# Recognizing a mixed surface on a DUF6292 protein

A binder for the DUF6292 domain-containing protein of Thermomonospora curvata faced three kinds of chemistry at once: partly nonpolar helices, a strand edge offering backbone hydrogen bonds, and loops carrying both charges. Any polar group it buried needed a partner to replace the water lost.

Target sequence: MHRSGKSQGYPAPHPDPKVDAFRPYIEKAVTALKEAGLTVIESWMDPCDPIDATIRLGGWALVWDEWDGWRLGVFVSGRQGVRTVLHDTVRFEGGPRLAVVELAQRVRDFTRGSVEQITGAALAEAAVR

The starting binder, an 87-residue miniprotein and the first reference: MSFRERIEAIVQQRAPGMSPEQRQALTDEIMRQHRGQLRRLGMYGEPEEEEAAYTEEGRRRIEQQNQRRAAWYRKNDPDYQRAQQQQ

All structures and effects on binding were estimated by modeling, and none was tested by experiment. Below, residues belong to the binder unless assigned to the target.

## The strand edge and its flanks

The first mutant combined Y44A and E51D. Y44 had paired its backbone with target R91 and lain against target R91 and E93, while E51 grazed target L86 and T89. With these replacements, predicted association deteriorated sharply. D51 hydrogen-bonded to the backbone of target L86, but A44 lost the strand pairing, perhaps because a methyl group supported it poorly.

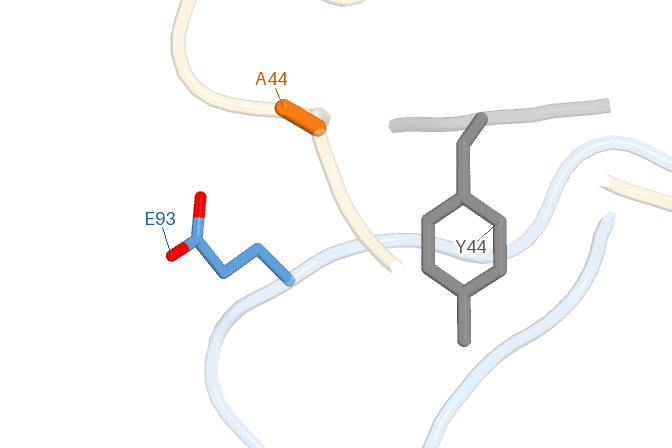
Y44A near target E93, with the old binder laid onto the new pose; the old side chain is gray, the new one orange and the target blue. Throughout, dashed lines are the polar contacts of just the one model drawn; the discussion ignores those that don't recur across predictions.

Next came M1K, L26D, G45Y and Y73L. M1 and G45 had made only glancing contacts. L26 had rested on target A122 and L123, and Y73 had hydrogen-bonded to target H14 and D46. The computed effect on binding was strongly unfavorable, and no reliable pose emerged. A carboxylate on a nonpolar patch and the missing tyrosine hydroxyl were both plausible causes.

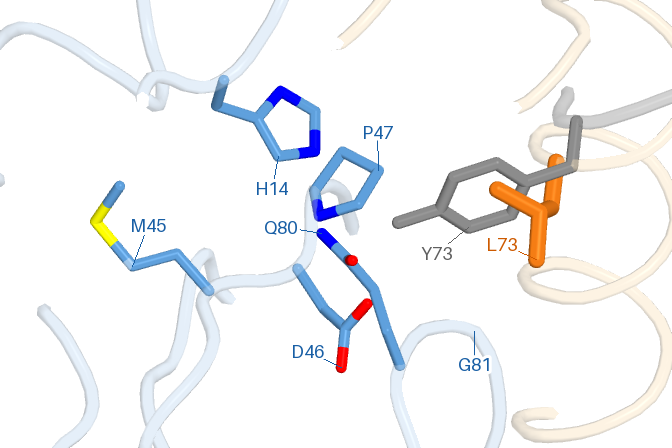
Y73L with target H14, D46, P47 and G81.

R6P, A52V, Y54F and D77E altered a salt bridge to target D88, a position without steady contact, a hydrogen bond to target H87 and a contact with target P15, respectively. This mutant was predicted to grip far less firmly than the reference and could not be placed with confidence. Proline, lacking an amide hydrogen, may have disrupted the first helix.

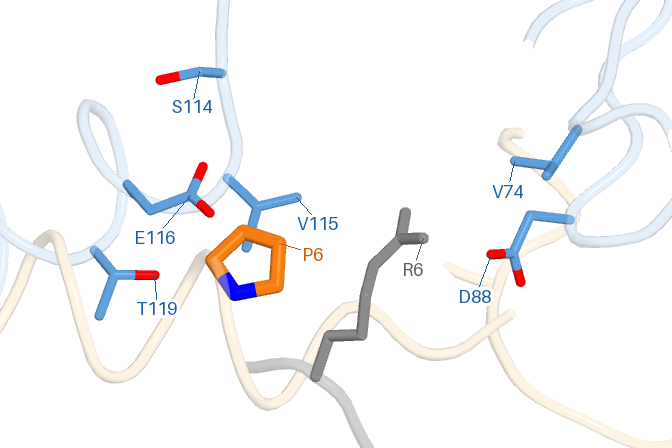
R6P near target D88 and V115, with the mutant laid onto the earlier pose.

L41I was examined with E48Q. L41 had lain on target D109 and F110, its backbone bonded to target R106, whereas E48 had no steady partner. Modeled binding was diminished. I41 touched only target R106, and L38 lost target V90, suggesting that a side chain branched close to the backbone fitted this helical position poorly.

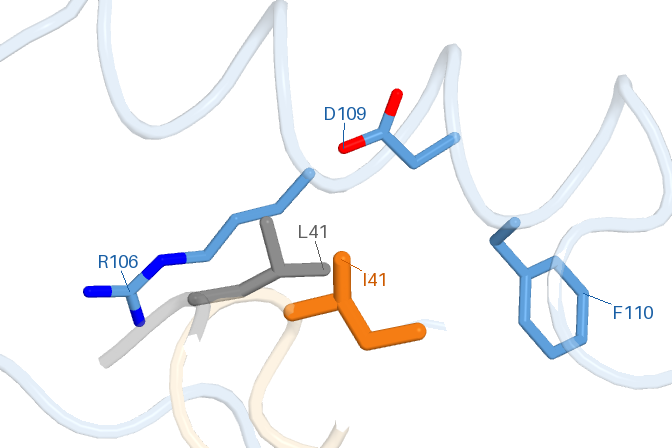
L41I with target R106, D109 and F110.

M1K and E51D were then paired, at positions that had brushed target D88, L86 and T89. The predicted interaction was neither stronger nor weaker, and the reference stayed. Both new residues remained peripheral. This tolerance of E51D pointed to Y44A as the likely cause of the first mutant's loss.

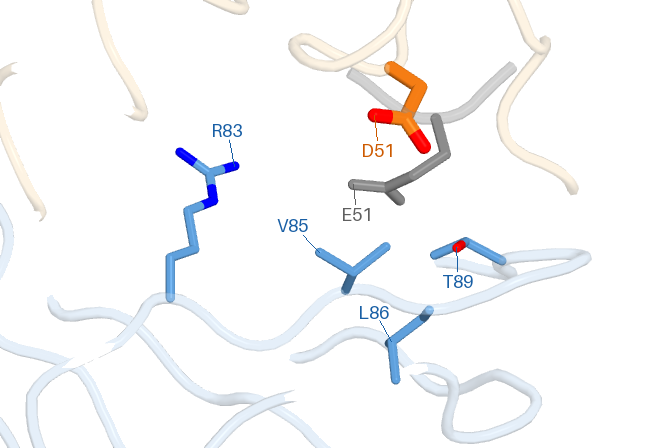
E51D near target V85, L86 and T89.

## The helical face and the acidic loop

Q37R and G45E changed residues that had only skimmed the target, Q37 at target I118 and G45 at target T89 and V90. Predicted association improved, and this mutant became the reference. R37 reached the backbone of target D109 and F110, where carbonyls near a helix end would suit a guanidinium group. E45 still made little contact, although neighboring E46 settled onto target T89. Neither replacement could be credited alone.

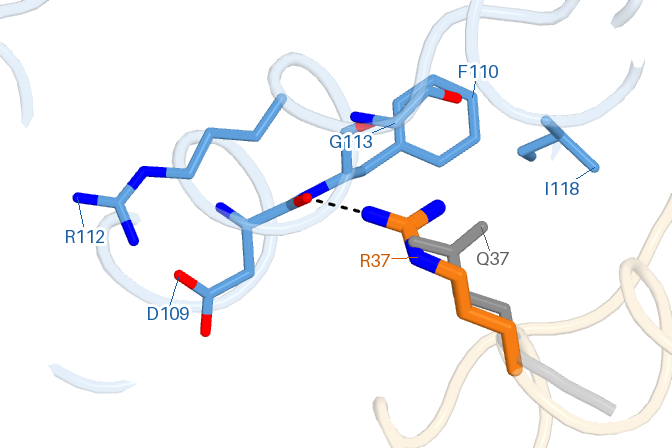
Q37R with target D109, F110, G113 and I118.

R37E, E45I, E63Q and R69Y followed. R37 had held those backbone bonds, E45 was marginal, E63 had no steady partner, and R69 had formed salt bridges with target D46 and D52. The computed effect was essentially null, so none was kept. Y69 spread over target D46 to C48 and G81 to R83 and hydrogen-bonded to target D52, possibly compensating for the lost charge. E37 gave up the backbone bonds, which cautioned against attributing the previous gain to them alone.

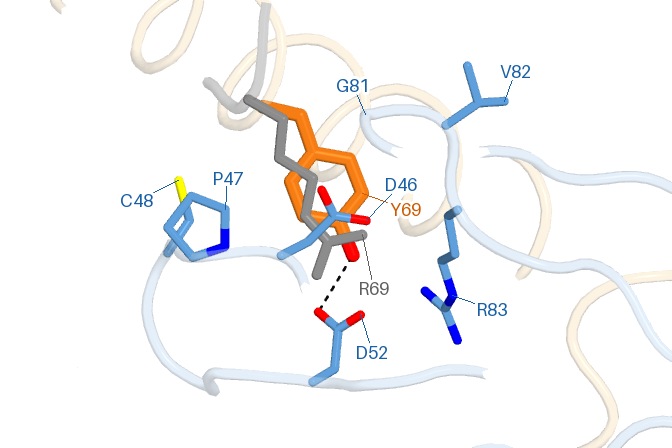
R69Y with target D46, C48, D52 and V82.

Another mutant carried I7L, Q65E, R69M and D77E. I7 had touched target V115, Q65 had bonded to target C48, D49 and R83, R69 had bridged the aspartates, and D77 had met target P15. Its expected grip about matched that of the reference, which was retained. L7 shifted to target T119, E65 kept a bond to target D49, and E77 lost contact. M69 covered the loops without salt bridges, suggesting that packing could suffice there.

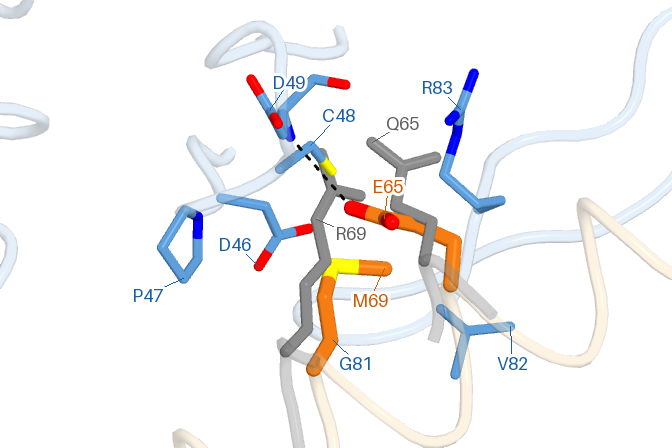
R69M and Q65E with target D46, C48, D49 and R83.

## Charges around the rim

F3R, A52E, I62V and D79E were examined together. F3 had rested on target V115, A52 and I62 had met target R83 lightly and closely, respectively, and D79 had no steady partner. Predicted binding was enhanced, and all four entered the reference. R3 kept target V115 while bonding to the backbone of target D88, and V62 added target V85. E52 formed a salt bridge with target R83, and E79 with the target's own R3. Better charge pairing probably helped, though the contributions were not separated.

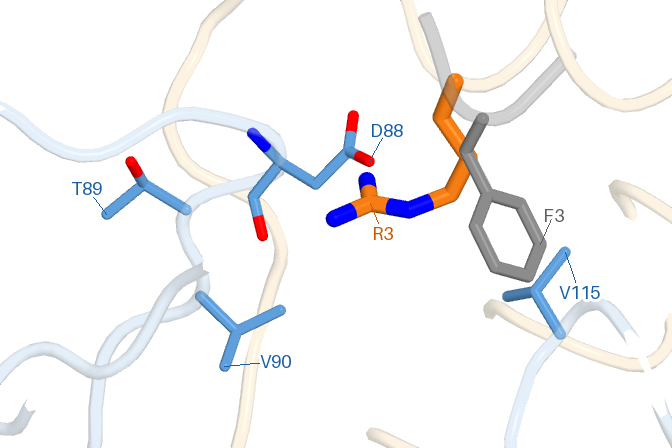
F3R with target D88 and V115.

In the mutant with A15L, R37Q, Y44R and R69K, the old residues had grazed target L123, bonded to the target backbone around F110, paired with target R91 and bridged to target D52, respectively. The modeled interaction was about as strong as before, and nothing was adopted. L15 leaned on target L123, Q37 bonded to target G113, and K69 paired with target D46 and D52. R44 preserved the strand pairing and lay along target R91, so an aromatic ring appeared dispensable.

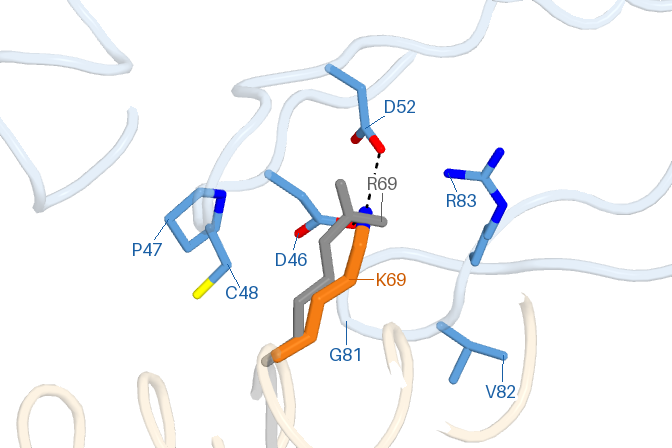
R69K with target D46, D52, G81 and V82.

Y44N, E45V, E46K and R69N covered the binder's strand and its contact with the acidic loop. Y44 and E46 had paired with the target backbone on either side of marginal E45, E46 had also bridged to target R91, and R69 to target D52. Predicted association deteriorated. The backbone pairing survived, but K46 set a positive charge beside target R91, and the shorter N69 covered less of the loops. Either might have contributed, as might the smaller N44.

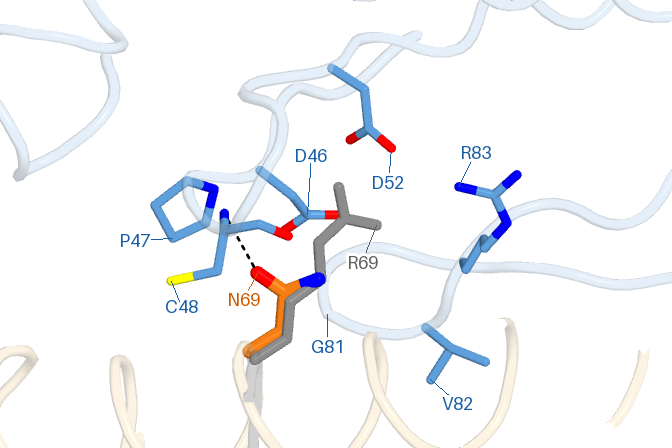
R69N with target D46, C48 and G81.

E46R, R61L, V62T and E79Q involved the salt bridges from E46 to target R91 and from E79 to target R3, along with two neighbors of target R83, the like-charged R61 and the nonpolar V62. The net computed effect was about null, leaving the reference in place. Q79 lost contact, L61 lay against target R83, and T62 hydrogen-bonded to it. R46 found target D68 while E49 took over target R91, an exchange that may have offset the charge reversal.

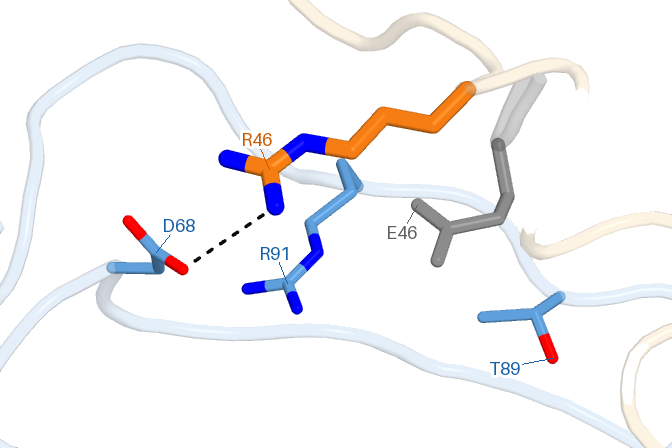
E46R with target D68, T89 and R91.

## Packing on the helices and loops

I30T and R69L replaced a residue resting on target T119 and A122 and the arginine bonded into the acidic loop. The mutant was predicted to grip about as firmly and was not carried forward. T30 made only light contact, and the contacts did not explain why this cost so little. L69 covered target D46 to C48, G81 and V82, again suggesting that coverage mattered more than charge.

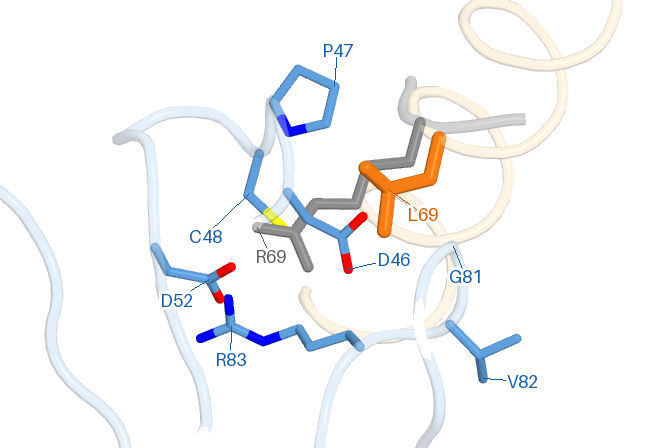
R69L with target D46, P47, C48, G81 and V82.

R3Y, Q33M, R61Y and Q84W were examined next. R3 had bonded to target D88, Q33 had brushed target I118, R61 had stood near target R83, and Q84 had no steady partner. Modeled binding was diminished. M33 and Y61 gained packing and W84 grazed target R79, but Y3 lost the hydrogen bond and M43 lost target R106. Added bulk apparently did not repay those losses.

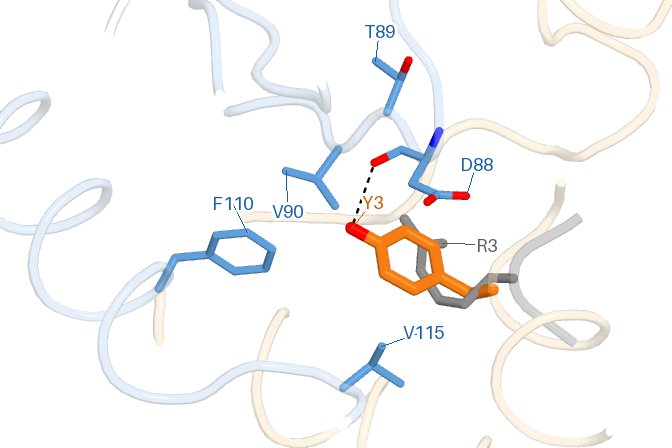
R3Y with target D88 and V115.

R3D, R37S, Y73G and E79Y struck residues bonded to target D88, the backbone around target F110, target H14 and D46, and target R3, respectively. The predicted interaction was much weaker, with no dependable pose. Aspartate near target D88 could have been repelled, while glycine removed the tyrosine ring and may have loosened its helix.

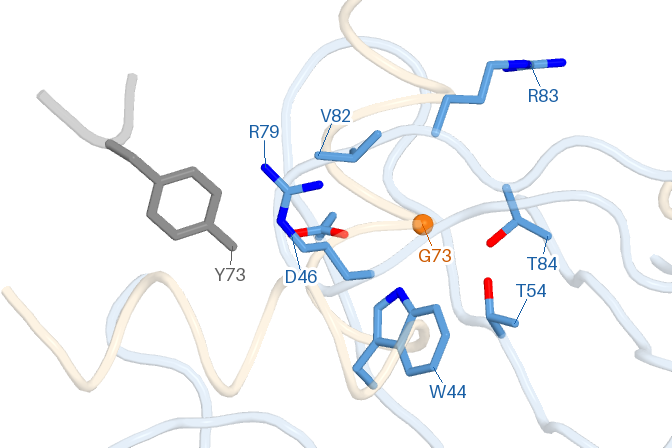
Y73G near target D46 and V82, with the mutant laid onto the earlier pose.

R37E, G42P, Y44T and Y73N changed the arginine near target F110, the glycine whose backbone bonded to target E93 and R106, and the tyrosines at target R91 and H14. Predicted association deteriorated greatly, and the model settled on no convincing arrangement. Since R37E had been tolerated in other company, suspicion fell on the rest, including a proline unable to donate a backbone hydrogen bond.

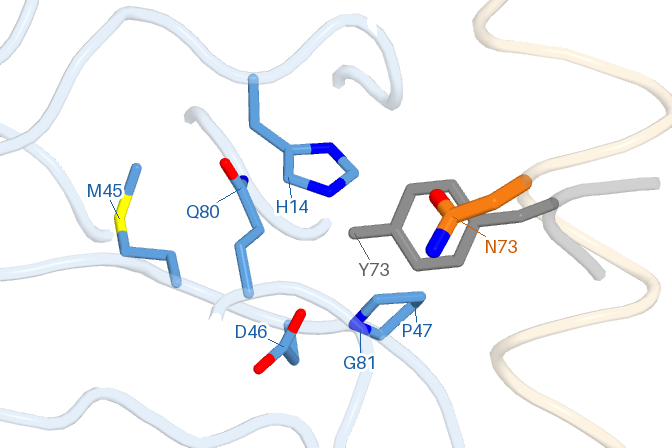
Y73N with target H14, D46, P47 and G81.

## What the site favored

The best design carried F3R, Q37R, G45E, A52E, I62V and D79E. It had a confidently modeled interface and was predicted to bind far better than the starting binder.

Final sequence: MSRRERIEAIVQQRAPGMSPEQRQALTDEIMRQHRGRLRRLGMYEEPEEEEEAYTEEGRRRVEQQNQRRAAWYRKNDPEYQRAQQQQ

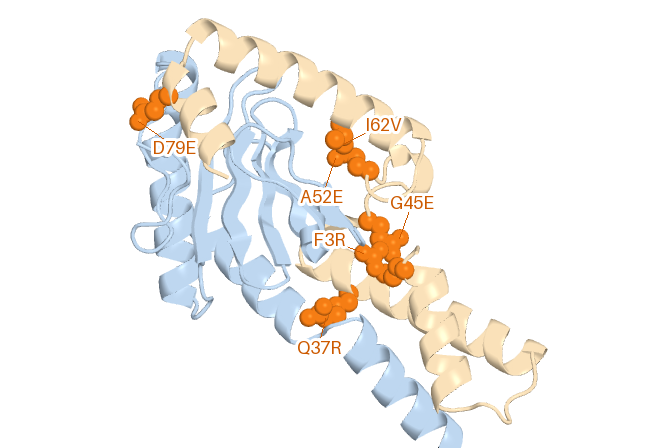
The final complex, with the target pale blue, the binder pale orange and side chains differing from the start shown as orange spheres.

The predictions favored a nonpolar center of L38, L41 and M43 around target F110, beside a backbone running from G42 to E46 along the target's strand. Tyrosine or arginine suited position 44, where a long side chain could lie along target R91. W72 and Y73 covered target H14 and P47. Every mutant lacking Y73 lost its pose, although each also carried other replacements. Position 69 accepted varied side chains large enough to cover the loops, charged or not.

At the rim, the models favored a combination of arginine at positions 3 and 37 with glutamate at 52 and 79 facing target arginines, though position 37 proved flexible. They argued against alanine at 44 and, less directly, against isoleucine at 41, proline at 6 or 42, and aspartate at 3 or 26.